Researcher: The target is the sulfurtransferase complex subunit TusB from Motiliproteus: MVLHTVNSSPTQSRCLEDCLQLIRPPAVLLLIEDGVYGATTAHQALLDQLPDEISCTVLQPDVDARGLRPLLSERFDLVDDNGFVELTMKCDRVQSWY

The starting minibinder is: GKGKSVTFDPKVKNKKGRSFKDEMEEVFKKFEKFDKNKNDEGADELIELIKKLIAELREDAKKAKDPEERRQFKEMIRVFERLLRRVRREFRQ

Predicted structure:
Amino acid sequence: MVLHTVNSSPTQSRCLEDCLQLIRPPAVLLLIEDGVYGATTAHQALLDQLPDEISCTVLQPDVDARGLRPLLSERFDLVDDNGFVELTMKCDRVQSWY
Amino acid sequence: GKGKSVTFDPKVKNKKGRSFKDEMEEVFKKFEKFDKNKNDEGADELIELIKKLIAELREDAKKAKDPEERRQFKEMIRVFERLLRRVRREFRQ
């Protein structure tokens, strides 16, 4: 299982778009830092490209720091920093997009 | 723009024979304790542990001859630096 992390917004870089073209099950997508903007409904067209089998997560402290809770797509589950650490330990590989 | 990615294997061992996974498990236990109790002593212990791990990884990155190995250590550092910033922000208030 591969953990994919994305730390830049869709307006800052193509990282999320490129990740979505390469991500394959079994995998987890985790949006962190400015990448959390990609979990908002403003970017739903990119999110529609995701295979249903991919677990989509977004880092809660980064969402809260940006005030994005009411804007999040239902596709994403919030995880805290413990969840981030746990995902990193459980996955066989981490692929960081930045 | 940058659409590139860097990968690392959490099971890669540092020069002391401990993996990133082992170090993360130690951090995870202290972080869980910090979240439950939110006390100054727990925060200080967590800050000290993370700072020590970052310093060790920076030395390992300097010694690494393989660019891929060096890159893996740098990614591990980024994860720990992120956790350190969060703990400091909450403690320093």
């Amino acid at each position: 299982m591969v953990l994919h992390t994305v730390n830049s917004s869709p307006t800052q870089s193509r990282c999320l778009e490129d990740c979505l073209q390469l991500i394959r099950p079994p995998a987890v997508l985790l949006l962190i830092e400015d990448g959390v903007y990609g979990a908002t409904t403003a970017h739903q067209a990119l999110l529609d490209q995701l295979p249903d089998e991919i677990s989509c997560t977004v880092l809660q402290p980064d969402v809260d720091a940006r005030g994005l809770r009411p804007l999040l797509s239902e596709r994403f589950d919030l995880v805290d920093d413990n969840g981030f650490v746990e995902l990193t330990m459980k996955c066989d590989r981490v692929q960081s997009w930045y | 723009g940058k659409g590139k990615s860097v990968t690392f294997d959490p099971k890669v061992k540092n020069k002391k024979g401990r993996s990133f996974k082992d170090e993360m498990e130690e951090v995870f236990k202290k972080f869980e304790k910090f979240d439950k109790n939110k006390n100054d002593e727990g925060a200080d212990e967590l800050i000290e542990l993370i700072k020590k791990l970052i310093a060790e990884l920076r030395e390992d990155a300097k010694k690494a001859k393989d660019p891929e190995e060096r890159r893996q250590f740098k990614e591990m550092i980024r994860v720990f630096e992120r956790l350190l910033r969060r703990v400091r922000r909450e403690f320093r208030q």

All structures and binding effects here are inferred by computation, not observed.

In what direction, if any, do the binder swaps G3A and V6A move binding?

Modeller: Predicted binding stays about where it is. Position 3 is in a loop and position 6 in the first strand, but neither version settles convincingly on the target, so there are no contacts to compare. The starting sequence remains the working design.

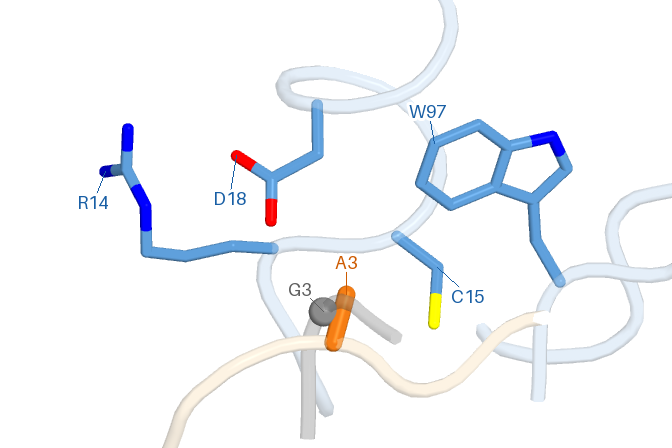
G3A with target R14, C15, D18 and W97, with the old side chain gray, the new one orange and target residues blue. Here and below, any dashes link polar atoms that lie close in one sampled model; only those that persist from model to model count as bonds in the text.

Researcher: Is M24R enhancing, neutral or detrimental for affinity?

Modeller: Detrimental, by prediction. It puts a charge in place of a hydrophobic side chain in the binder's first helix. The binding position is still uncertain, so contacts cannot explain the loss. M24 stays.

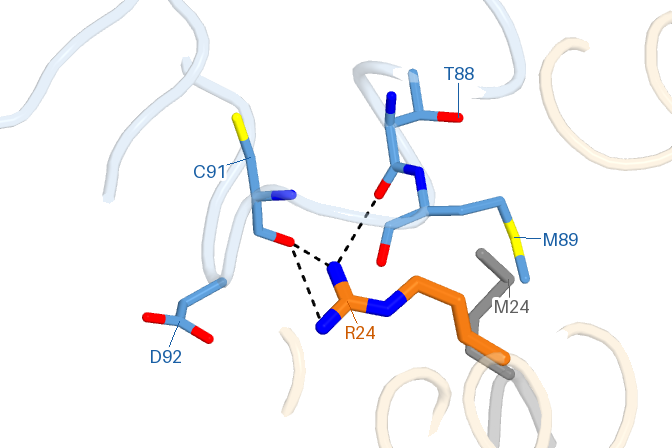
M24R with target T88, M89, C91 and D92, the old binder laid onto the new pose.

Researcher: Does the variant with K2G and G3P lose or gain affinity?

Modeller: Neither, as modelled. These loop swaps remove a charge and shift where the backbone can flex, but still give no reliable placement on the target. Neither is kept.

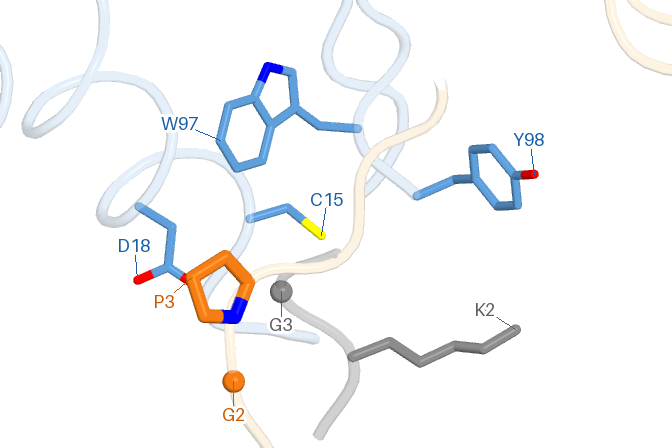
K2G and G3P with target C15, D18, W97 and Y98.

Researcher: How does the P10T variant bind compared with the working design?

Modeller: Far more tightly, the prediction says, and it now has a defined position. T10, in the loop after the binder's first strand, hydrogen-bonds to the backbone of target C91 and D92, including a backbone-to-backbone bond with D92, and rests against D92 and R93. Proline has neither a backbone NH nor a hydroxyl to donate. Threonine has both, which probably helps anchor the binder's strand alongside the target's. This becomes the working design.

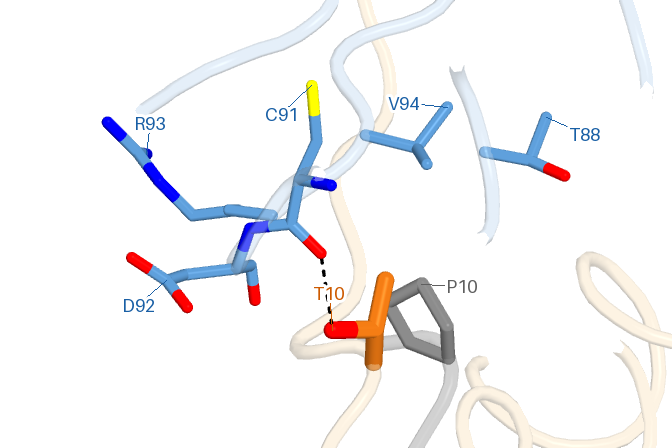
P10T with target T88, C91, D92, R93 and V94.

Researcher: How do you rate K4H with F31L?

Modeller: Most likely beneficial to predicted binding. Binder loop residue 4 keeps its backbone hydrogen bond to target Y98. In the first helix, F31 lies against target D81 and N82, whereas L31 meets only N82. Binder D35 gains a hydrogen bond to N82, binder E75 switches its hydrogen bond from target Y98 to S96, and binder K21 loses its salt bridge to target D92. The smaller leucine may let the helix sit better, but this step cannot separate the swaps. Both carry forward.

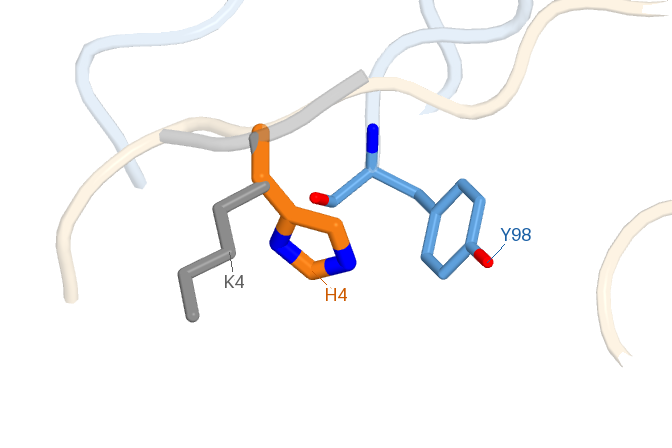
K4H with target Y98.

Researcher: Which way, if any, does V6L move binding?

Modeller: Sharply downward in the prediction. Either residue in this binder strand position bonds to the backbone of target S96 and touches Y98. Binder E75 stops resting against S96, while binder R82 gains contact with target E33. Those shifts hardly explain so large a loss. Valine's branching close to the backbone suits strands, and the longer leucine may crowd the junction. V6 stays.

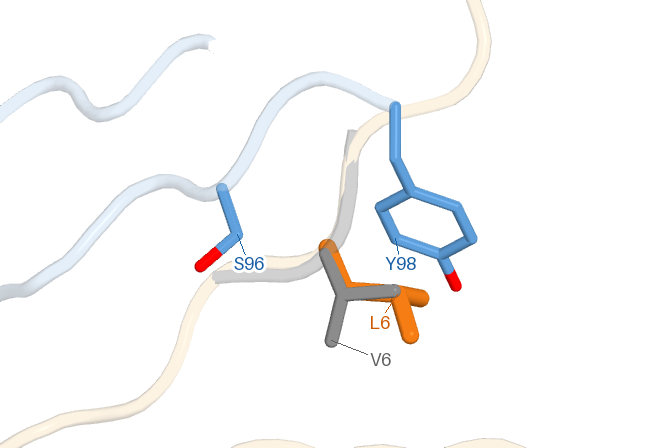
V6L with target S96 and Y98.

Researcher: How would you classify the reversal H4K?

Modeller: Neutral for predicted affinity. The bond to target Y98 uses the backbone, which either residue supplies. Binder R82 gains a salt bridge to target D62, with no clear benefit. Since restoring lysine costs essentially nothing, F31L probably accounts for the earlier gain. The working design keeps H4.

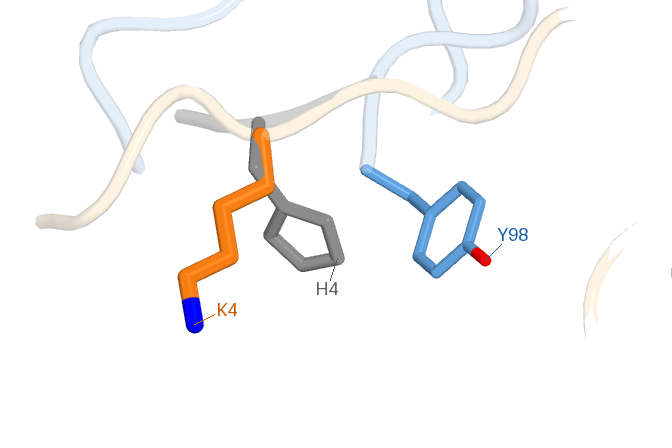
H4K with target Y98.

Researcher: Is affinity lost or gained with E32K and D35T?

Modeller: It is predicted to gain. Both sit in the binder's first helix. E32 has no consistent contact, and K32 only grazes target N82. T35 hydrogen-bonds to N82, as D35 does. Binder K11 also comes against target D92, and binder L31 against V85. Removing negative charge near the target's acidic D81 and E86 plausibly helps, though neither swap can take the credit alone. Both join the working design.

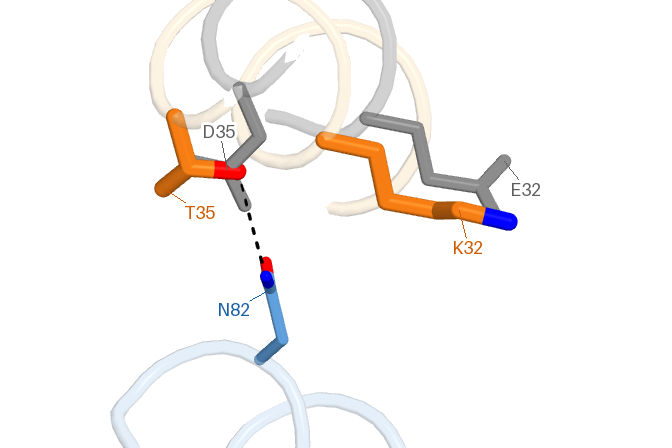
E32K and D35T with target N82.

Researcher: How does the F8Y variant compare in binding?

Modeller: It is expected to bind far more weakly. Both rings, on the binder's strand, lie against target V94, and the backbone bond to V94 survives. However, binder T7 and T10 lose contact with target R93, and binder E75 moves its hydrogen bond from S96 to Y98. New contacts from binder H4 to target Y98 and binder M24 to target T88 do not compensate. The added hydroxyl probably fits poorly in a snug, nonpolar spot. F8 stays.

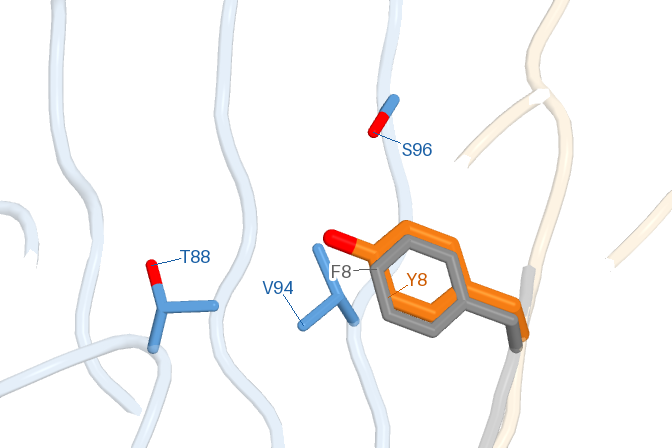
F8Y with target T88, V94 and S96.

Researcher: What is your rating of T7Q together with F8Y?

Modeller: Most likely very harmful to predicted binding. In the binder's strand, Q7 keeps threonine's contacts with target R93 and Q95 and adds hydrogen bonds to both. Y8 still meets V94, but binder T10 again loses contact with R93, and binder E75 lets go of target S96. F8Y alone gives a large loss, so glutamine may be blameless, but its extra bonds do not rescue the pair. Neither is kept.

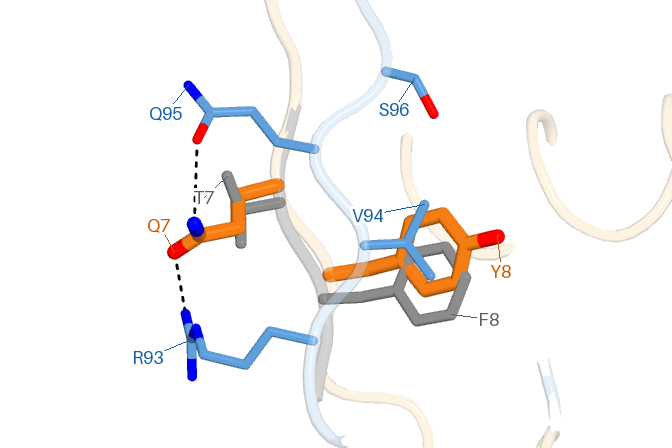
T7Q and F8Y with target R93, V94, Q95 and S96.

Researcher: In what direction, if any, does F28S shift binding?

Modeller: Upward, as computed. F28, in the binder's first helix, spreads across target N82, V85, E86 and M89, while serine touches only M89. With the ring gone, binder K32 forms a salt bridge to target E86. The ring may have been blocking that pairing or propping the helices apart, so more contact need not mean a better fit. S28 enters the working design.

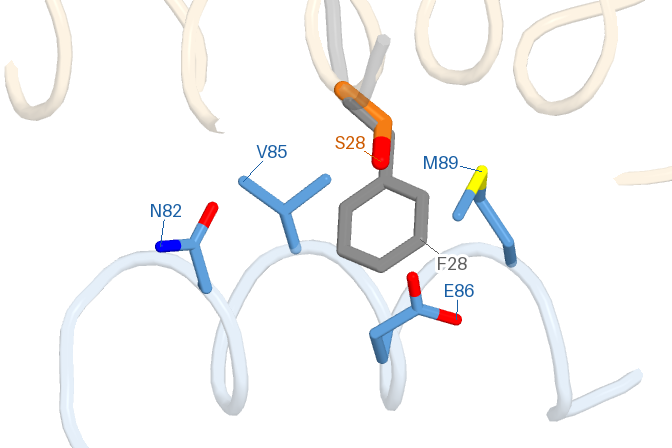
F28S with target N82, V85, E86 and M89.

Researcher: Are K2N and K21L together enhancing, neutral or detrimental?

Modeller: Neutral in the model. Binder loop residue 2 only brushes target D18 either way. In the first helix, leucine rests on target M89 just as lysine does, presumably because lysine's hydrocarbon stem already serves that purpose. Binder K11 loses its packing against target D92 without evident cost. The working design is unchanged.

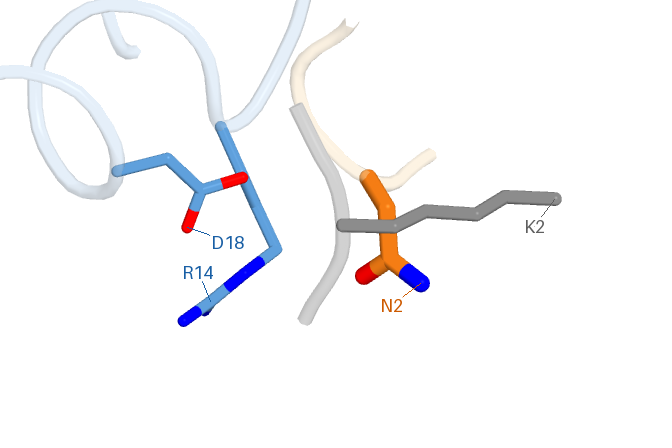
K2N with target R14 and D18.

Researcher: Does the variant with L31V and T35V lose or gain affinity?

Modeller: It loses a great deal of predicted affinity. In the binder's first helix, V31 still reaches target N82 but no longer D81. V35 has no hydroxyl, so it gives up the hydrogen bond to N82 and merely skims target D80. Despite some new contacts elsewhere, the binder's third helix loses those from E75 to target S96, R82 to D62 and L83 to F84. The missing bond, the shorter reach and valine's poor fit to helices could all contribute. Both swaps are dropped.

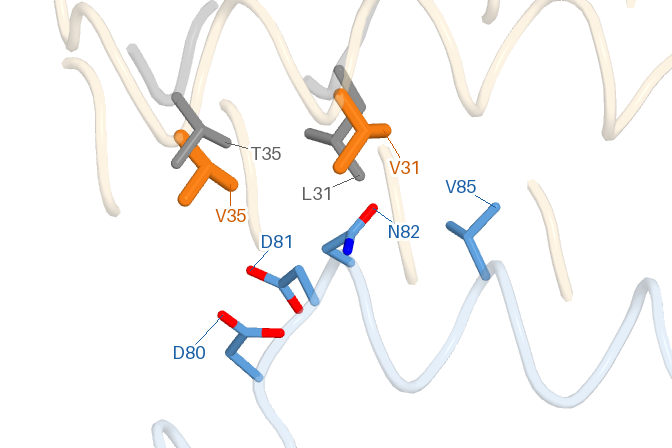
L31V and T35V with target D80, D81, N82 and V85.

Researcher: How does binding with L31Q compare with the working design?

Modeller: It is modelled as weaker. Glutamine keeps the contact with target N82 but loses D81, while binder H4 gains contact with target Y98. Touching D81 cannot be the whole explanation, since phenylalanine does that too. Together, the variants suggest a preference for a medium-sized nonpolar side chain here. L31 stays.

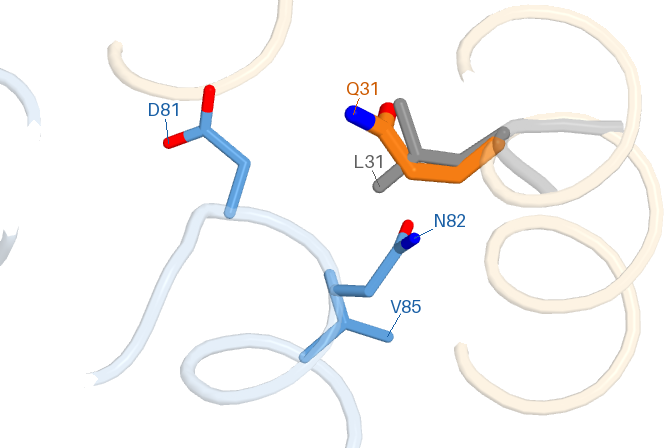
L31Q with target D81, N82 and V85.

Researcher: How do you rate K2N on its own?

Modeller: Most likely neutral for predicted binding. The faint contact with target D18 disappears, and binder R82 picks up one with target F84. This end of the binder seems to contribute little through that side chain. K2 is retained.

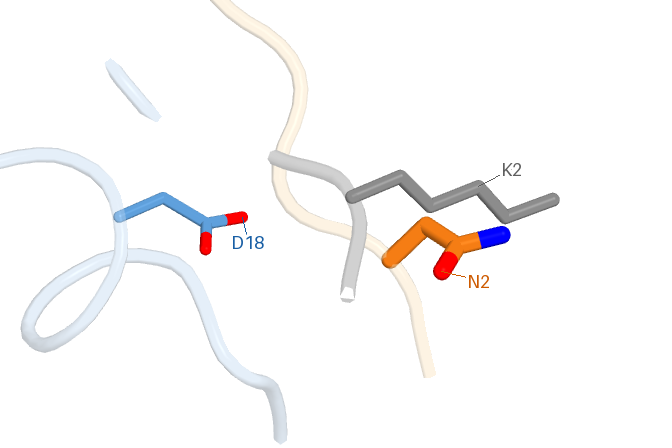
K2N with target D18.

Researcher: Which way, if any, does E25D move binding?

Modeller: Predicted binding holds about level. Both acids, in the binder's first helix, lie against target M89, so the shorter one apparently reaches well enough. E25 stays.

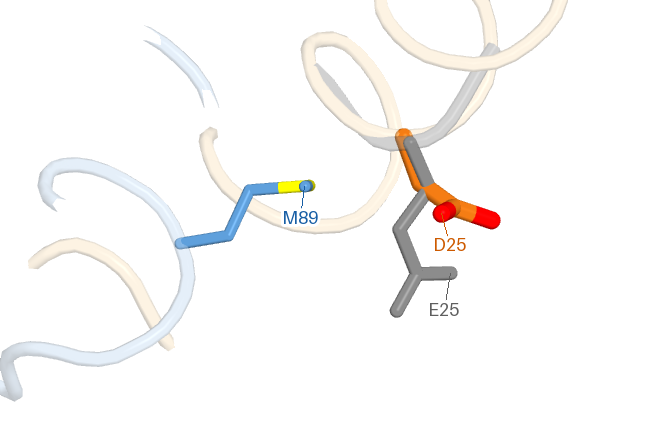
E25D with target M89.

Researcher: Which design is best overall?

Modeller: The one carrying K4H, P10T, F28S, F31L, E32K and D35T, which is predicted to bind far better than the start, with a confidently modelled interface: GKGHSVTFDTKVKNKKGRSFKDEMEEVSKKLKKFTKNKNDEGADELIELIKKLIAELREDAKKAKDPEERRQFKEMIRVFERLLRRVRREFRQ

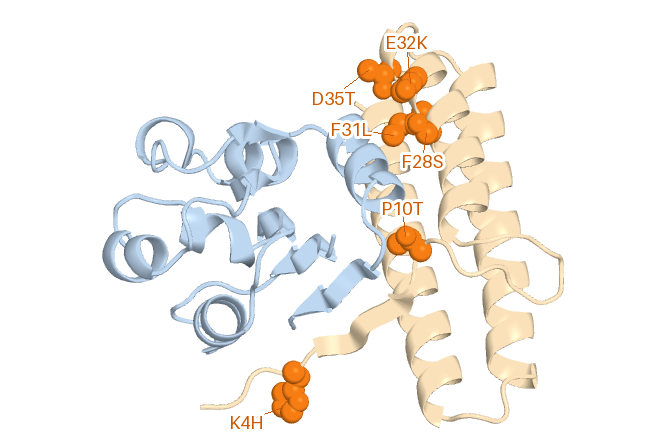
The whole final complex, with the target pale blue, the binder pale orange and side chains that differ from the start as orange spheres.

Researcher: What does this target want from a binder?

Modeller: The predictions favor a strand paired with the target's last strand, with backbone bonds from binder positions 4, 6, 8 and 10 to target Y98, S96, V94 and D92. They favor threonine over proline at 10, compact valine at 6 and phenylalanine at 8. Nearby, binder D9 and K11 form salt bridges with target R93 and D92.

Along the target helix from D81 to M89, they favor a small residue at binder position 28, leucine at 31, lysine at 32 to pair with target E86, and a hydrogen-bonding side chain such as threonine at 35 for target N82. The evidence for 32 and 35 comes from paired swaps. Binder M24 covers target V85 and M89.

The binder's third helix sets V79 and L83 against target F84, R82 against target E33 and D62, and R86 against target D81, though no swap tests these. Binder positions 2, 4, 21 and 25 tolerate the substitutions tried.

The predictions argue against leucine at 6, tyrosine at 8, a bulky ring at 28, phenylalanine or glutamine at 31, and valines at 31 and 35 together. Arginine at 24 is also disfavored, though only in a design with no settled position on the target.